# Nanobody recognition of a ribosomal subunit interface protein

The target is a bacterial ribosomal subunit interface protein.

Target sequence: MHIEVSTDNTIQGAEDVRRTVTEVLESKLAPLASRITRIEAHISDENADKGGAADKRCVLEARVRGREPVVVRHNDETVRSAIIEAGNKLRAALDREIGKLDDRN

Starting nanobody, numbered sequentially: ELQLVESGGGLVQAGGSLTVSCAASGDISGISIMGWSRQAPGKERELVAEIFSSGATDYADTVKGRFTISRDNAKNTLYLQMNSLKPEDTAMYYCAARQISGGLQSSIHWGQGTQVTVSG

The predicted pose of the binder on its target:
């Protein structure tokens, strides 16, 4: 499972952000890792000058073996919370798709 | 350099339809996400729709089911088909592209915008 992380120029601590994304996604997606070929994570601050409510954005795109890609997004007050909640949404979306296939077999 | 030029805006009656276009030219390498945002007078710019290089799409809740984003890779042109338009959709519509350069840093590029006005 390849994880690629990009940040826009408003995000400080890009290396820490990349580490956090990698750790969160590897932990949450470990049971599904054989089904996922690639994850792209895009982290941005949509209102850096103003700070405040829910302006840190995490977008996750997962390319699933033999299926269409899955995209989720989450905005939150902190970069870490945006990553964690986007990861939860991605796991839930993948469980639904992969669970359907496993139930059929 | 990457350049984005929007077109197709105009005046339309509520309930009507309109398609806006965005032509990309110049250095189009490394584009990972393209999308549309809009800004009404006195309001902050808000995301409307995005399309990924994989073809995956995402929409704001306020336009889901009414708007469709699409991309013609042969023409390097992004489209937004807007149906069931409401006066609340009145805004300047901006094309945006996220371009990734070496080292996984991204930059966002904006067009000049095209005005959409929904009357009625």
């Amino acid at each position: 499972m390849h994880i690629e992380v990009s940040t826009d120029n408003t995000i400080q601590g890009a290396e820490d952000v990349r580490r956090t994304v990698t750790e969160v996604l590897e932990s949450k997606l470990a049971p599904l890792a054989s089904r996922i070929t690639r994850i792209e994570a895009h982290i941005s601050d949509e209102n850096a000058d103003k700070g405040g409510a829910a302006d840190k954005r995490c977008v996750l795109e997962a390319r699933v073996r033999g299926r269409e890609p899955v995209v989720v997004r989450h905005n939150d007050e902190t970069v870490r919370s945006a990553i964690i909640e986007a990861g939860n949404k991605l796991r839930a979306a993948l469980d639904r798709e992969i669970g359907k296939l496993d139930d059929r077999n | 350099e990457l350049q984005l030029v929007e077109s197709g805006g105009g005046l339309v009656q509520a309930g009507g339809s309109l398609t806006v276009s965005c032509a990309a030219s110049g250095d189009i390498s490394g584009i990972s996400i393209m999308g549309w945002s809009r800004q009404a007078p006195g309001k902050e710019r808000e995301l409307v729709a995005e399309i990924f290089s994989s073809g995956a799409t995402d929409y704001a809740d306020t336009v889901k089911g009414r708007f469709t984003i699409s991309r013609d890779n042969a023409k390097n042109t992004l489209y937004l088909q807007m149906n069931s338009l409401k006066p609340e959709d009145t805004a300047m519509y901006y094309c945006a592209a996220r371009q990734i350069s070496g080292g996984l840093q991204s930059s966002i590029h904006w067009g000049q915008g095209t005005q959409v006005t929904v009357s009625g």

All structures and binding effects described here are computed, not measured.

## Round 1: I33L

Ile33, in the binder's CDR1, rests against target His42. With leucine, no change in binding is expected, and the starting design remains the current lead. Leu33 keeps the contact, suggesting that either aliphatic shape serves.

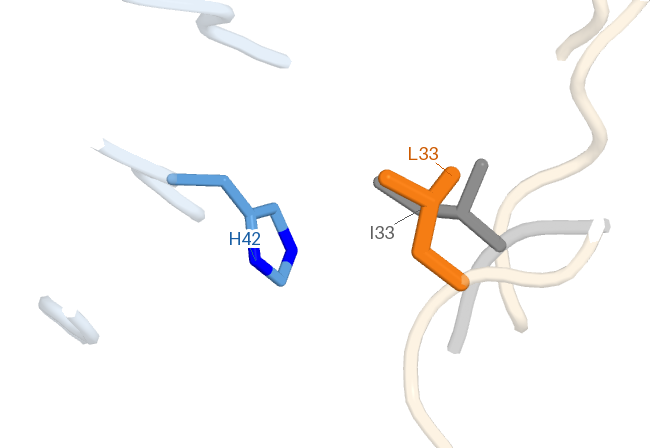
I33L beside target His42, with the old side chain gray, the new one orange and the target blue. Each close-up shows one of several predicted models, with close polar atoms joined by dashes; the description keeps to bonds found in a majority of the models.

## Round 2: S106Y

Ser106 in CDR3 hydrogen-bonds to the backbone of target Thr7. Predicted binding stays level, so the substitution is set aside. Tyrosine lies along target Ser6, Thr7 and Asp8 and retains the main-chain bond, which may matter more than added surface.

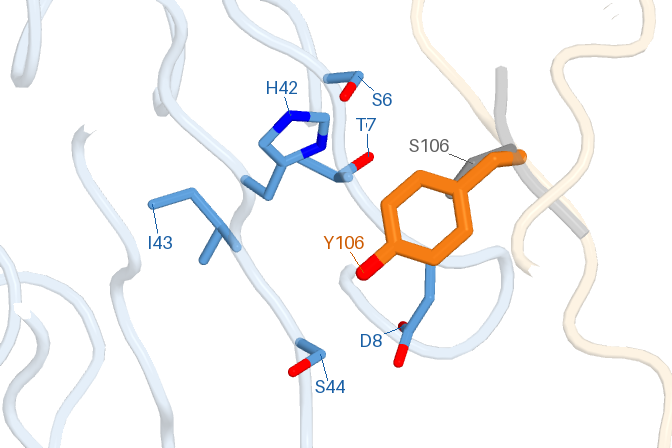
S106Y near target Ser6, Thr7, Asp8 and His42.

## Round 3: I100N+S106A

In CDR3, Ile100 touches target Ser6 and Ser106 bonds to target Thr7. The variant is expected to bind about as well as the current lead, which stays. Asn100 only grazes Ser6, while Ala106 preserves the backbone pairing, so the hydroxyl at position 106 seems dispensable.

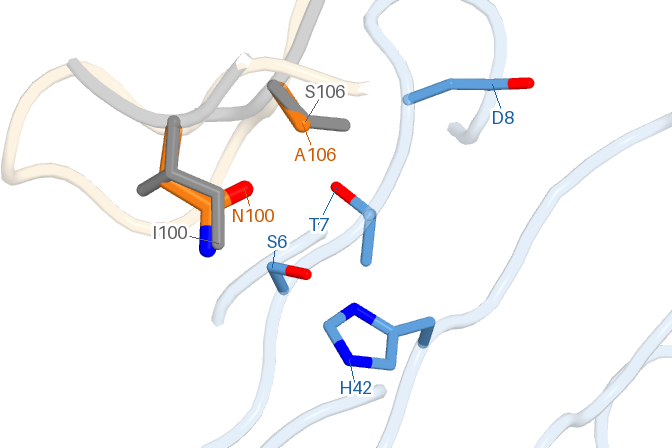
I100N+S106A near target Ser6, Thr7 and Asp8.

## Round 4: S54L

Ser54 in CDR2 hydrogen-bonds to target Glu61. The leucine variant is expected to be a much stronger binder and becomes the current lead.

Leu54 nestles among target Glu40, Glu61, Arg63 and Pro69. The backbone of binder residues 53 to 55 now bonds to Glu61, and binder Ser53 bonds to Glu40. Charged side chains have nonpolar stems, and leucine probably covers these while seating the loop around Glu61.

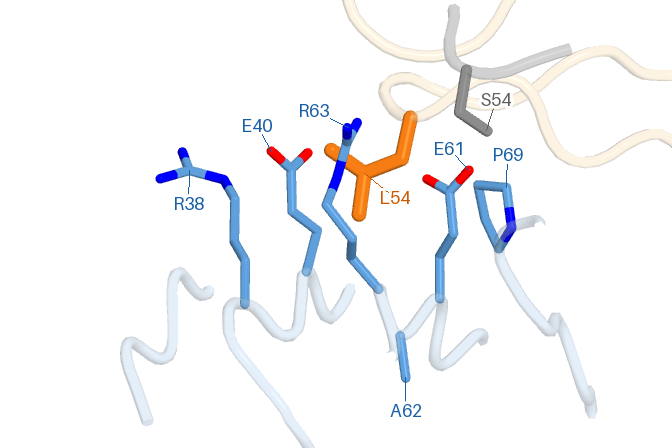
S54L among target Glu40, Glu61, Arg63 and Pro69.

## Round 5: S32I

Ser32 in CDR1 has no lasting contact with the target. Isoleucine is expected to give a stronger binder and is carried forward. It joins binder Ile33 against target His42, plausibly burying more of the ring.

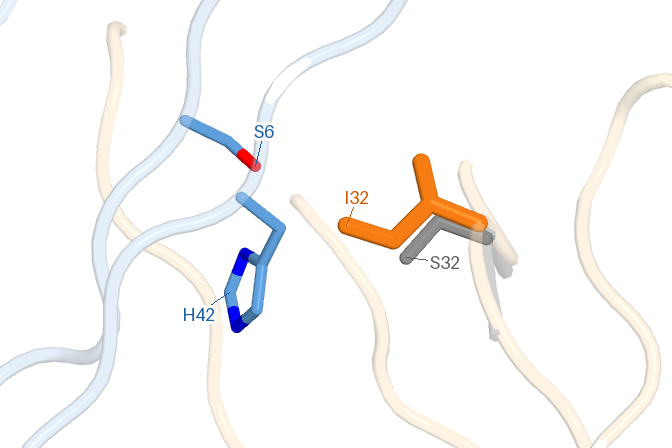
S32I near target Ser6 and His42.

## Round 6: I33R+L54I

Binder Ile33 touches target His42, while Leu54 lies against target Arg38, Glu40, Glu61, Arg63 and Pro69. A much weaker binder is expected, and the pair is dropped. The variant cannot be placed reliably, so contacts offer no explanation. Either the new charge or the altered branching could be responsible.

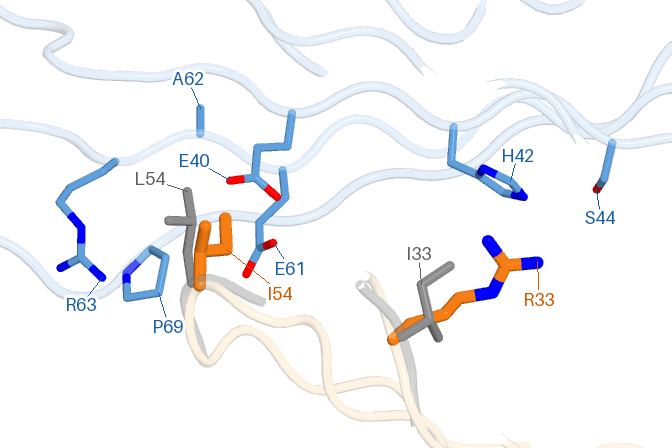
I33R+L54I overlaid on the earlier pose, near target His42, Glu61 and Pro69.

## Round 7: A56L

Ala56 in CDR2 fits against target Glu61, Pro69 and Val71, its backbone bonded to Glu61. This variant is expected to be a far weaker binder and is discarded. Leu56 reaches target Pro69, Val70 and Val71 but loses Glu61, and binder Leu54 leaves target Arg38 and Glu40. The extra bulk probably lifts the loop from its seat.

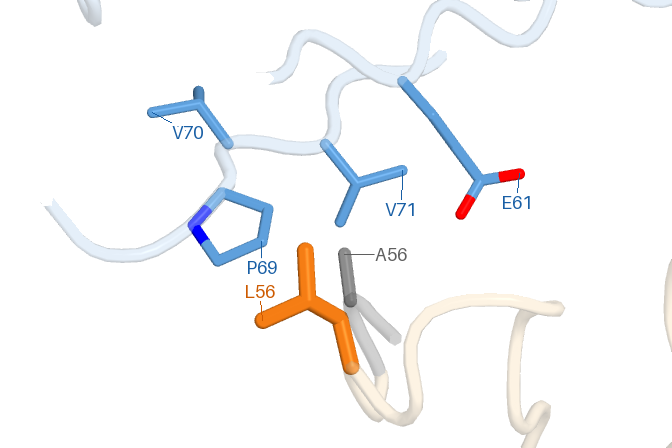
A56L beside target Glu61, Pro69, Val70 and Val71.

## Round 8: I33L+E50R

Binder Ile33 meets target His42, and Glu50 in CDR2 forms a salt bridge with target Arg57. The prediction is a much weaker binder, leaving the current lead in place. No dependable pose emerges. Since I33L was neutral in the starting design, suspicion falls on E50R, which would bring like charges together.

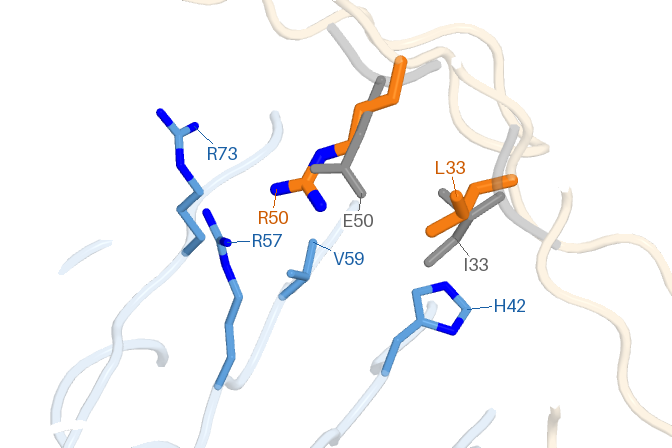
I33L+E50R near target His42, Arg57 and Arg73.

## Round 9: I32Y

Binder Ile32 leans on target His42. Tyrosine is expected to make a far weaker binder and is not kept. It still touches His42, but the nanobody shifts: Ile33 loses that histidine, and Leu104 loses its backbone bond to target Thr7. Despite new salt bridges elsewhere, the ring seems too large for the original fit.

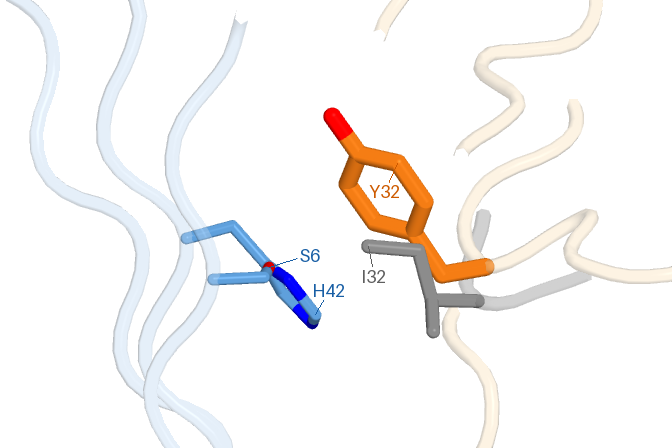
I32Y near target Ser6 and His42.

## Round 10: A56R+R98N

Binder Ala56 sits against target Glu61, Pro69 and Val71, while Arg98 in CDR3 brushes target Asp8. Together the substitutions are expected to yield a much weaker binder, and neither is retained. The pose is uncertain. Crowding at position 56 would agree with round 7, but R98N may also contribute.

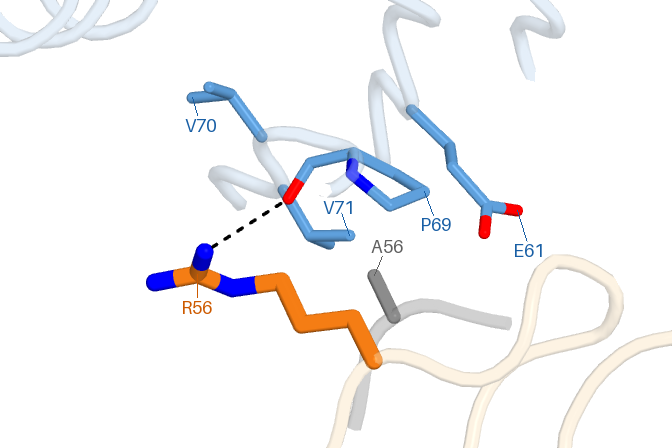
A56R beside target Glu61, Pro69 and Val71.

## Round 11: L54S

Binder Leu54 covers the patch around target Glu61 and Arg63. The revertant is expected to be a much weaker binder, so leucine stays. Ser54 bonds to Glu61 and touches target Pro69, but the backbone bonds from binder residues 53 to 55 disappear. This supports the inference that leucine organizes the loop.

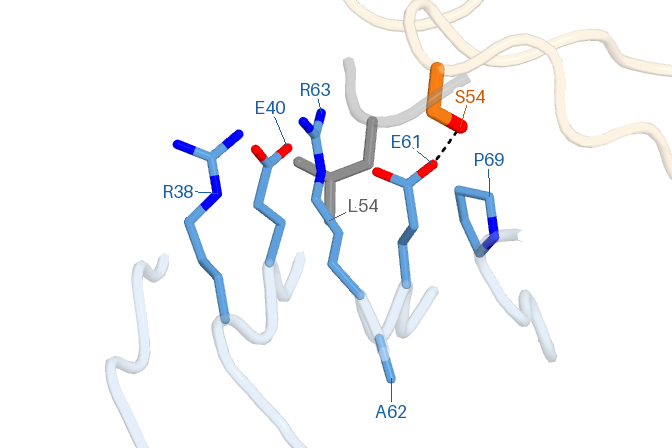
L54S among target Glu40, Glu61, Arg63 and Pro69.

## Round 12: I100L+I108K

In CDR3, Ile100 contacts target Ser6, and Ile108 has no steady partner on the target. The variant is expected to be a stronger binder and takes over as the current lead.

Leu100 only skims Ser6, and Lys108 scarcely reaches target Glu46. Binder Arg98, however, gains a salt bridge to Glu46, while Leu54 releases target Arg38. Better charge pairing at this acidic loop may explain the gain, though neither substitution can be credited alone.

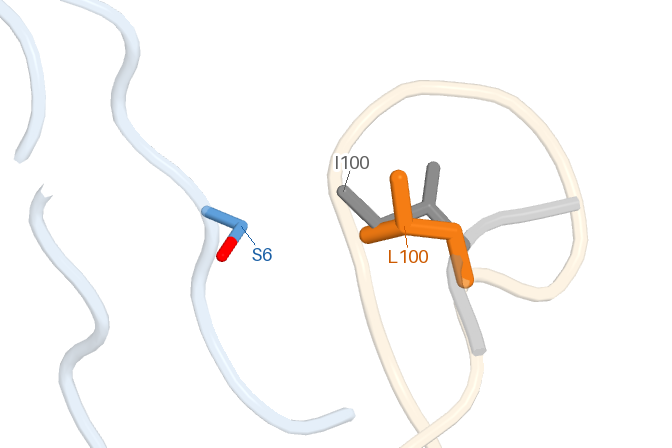
I100L beside target Ser6.

## Round 13: R98L+S107E

Binder Arg98 now forms salt bridges with target Asp8 and Glu46 and rests on His42, while Ser107 grazes target Asn9. A far weaker binder is expected, and the pair is rejected. Neither new residue holds a target contact. Losing the bridges is the likely cost, although the added negative charge may also hurt.

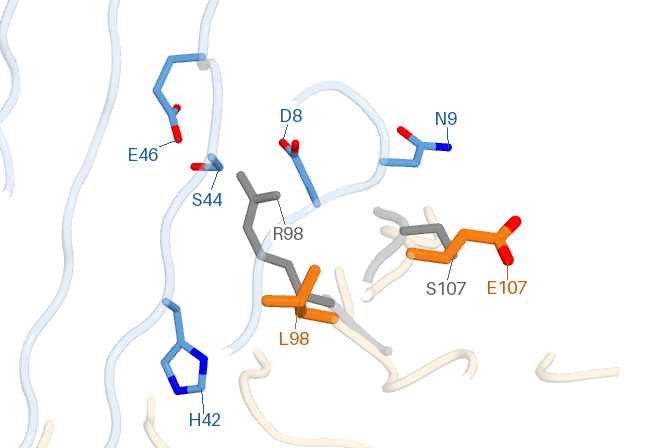
R98L+S107E near target Asp8, Asn9, His42 and Glu46.

## Round 14: F52N+S106R

Phe52 in CDR2 lies across target Val59, Glu61 and Val71, and binder Ser106 pairs with the backbone of target Thr7 and Asn9. The current lead stands, as this variant is expected to be a much weaker binder. It has no trustworthy pose. Removing the aromatic cover from the valines is a plausible cause, but arginine's effect cannot be separated.

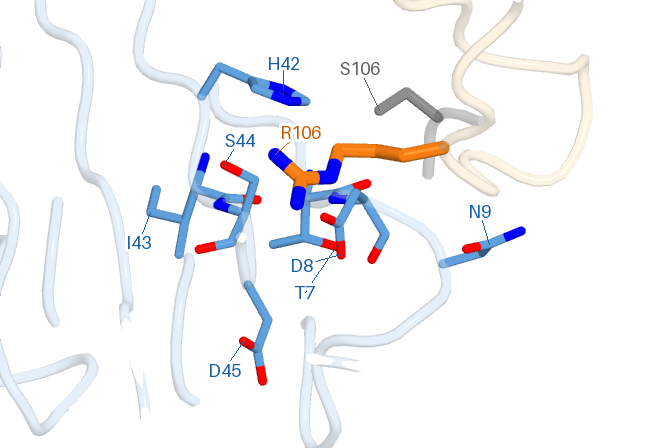
S106R overlaid on the earlier pose, near target Thr7, Asp8 and Asn9.

## Round 15: G55K+S106E

Through their backbones, binder Gly55 bonds to target Glu61 and binder Ser106 to target Thr7 and Asn9. The result is expected to be a weaker binder and is not adopted. Lys55 keeps its bond. Glu106 bonds to target Ser6 and His42 but loses Asn9, and binder Arg98 leaves target Asp8 and His42. Glutamate may displace that arginine, though replacing glycine could also strain CDR2.

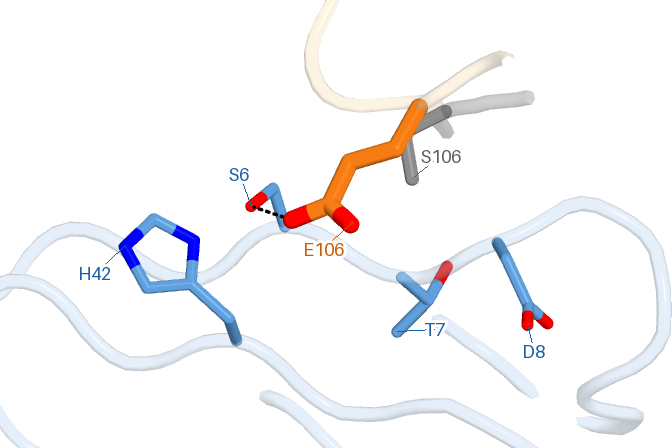
S106E near target Ser6, Thr7, Asp8 and His42.

## Round 16: S53M+T57Q

In CDR2, Ser53 hydrogen-bonds to target Glu40 and Glu61, and Thr57 lightly touches target Val71. A weaker binder is expected, so both original residues stay. Met53 keeps the backbone bond to Glu61 but merely rests against Glu40, while Gln57 remains peripheral. The missing hydroxyl bond is the likelier cause.

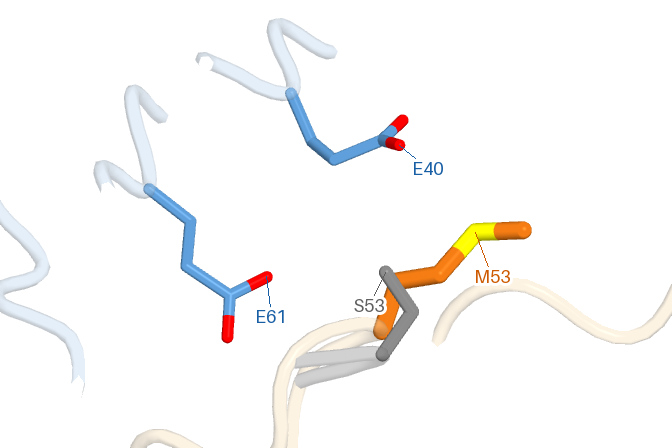
S53M beside target Glu40 and Glu61.

## Round 17: A56S+D58Y

Binder Ala56 contacts target Glu61, Pro69 and Val71, and Asp58 in CDR2 forms a salt bridge with target Arg73. This combination is expected to be a weaker binder and is left behind. Ser56 adds a bond to Glu61 but loses Pro69, and Tyr58 offers Arg73 a hydrogen bond in place of a charge. The new bonds apparently fail to repay those losses.

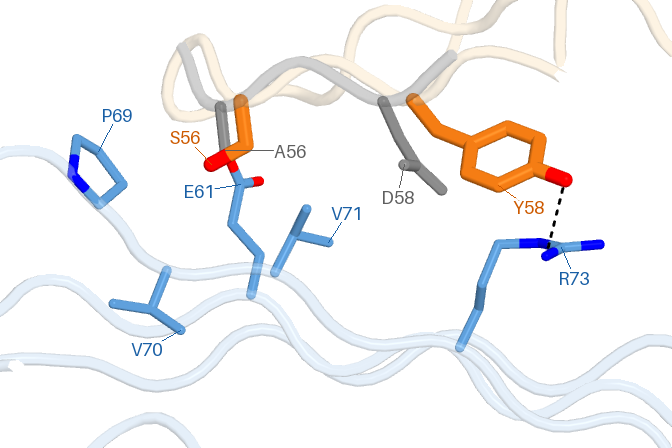
A56S+D58Y near target Glu61, Pro69, Val71 and Arg73.

## What the target favors

The best design is that of round 12, carrying S32I+S54L+I100L+I108K. It is expected to be a much stronger binder than the starting nanobody.

Final sequence: ELQLVESGGGLVQAGGSLTVSCAASGDISGIIIMGWSRQAPGKERELVAEIFSLGATDYADTVKGRFTISRDNAKNTLYLQMNSLKPEDTAMYYCAARQLSGGLQSSKHWGQGTQVTVSG

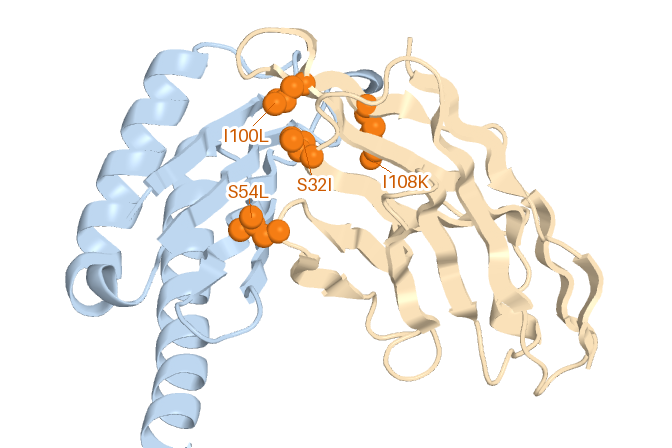
The final complex, with the target pale blue, the binder pale orange and the substituted side chains as orange spheres.

The predictions favor a CDR2 whose backbone gathers around target Glu61, with leucine at binder position 54 giving the clearest gain. Around it they favor aromatic Phe52, hydrogen-bonding Ser53 and small residues at 55 and 56, while acidic Glu50 and Asp58 meet target Arg57 and Arg73.

Aliphatic residues at binder positions 32 and 33 suit target His42. In CDR3, the favored arrangement has Arg98 bridging target Asp8 and Glu46, Leu100 and Lys108 present together, and the backbones of Leu104 and Ser106 paired with the target strand at Thr7.

The predictions argue against an aromatic ring at binder position 32, serine at 54 and bulk at 56. Less directly, paired substitutions warn against putting a charge at 33, removing Phe52 or the Ser53 hydroxyl, and breaking the salt bridges.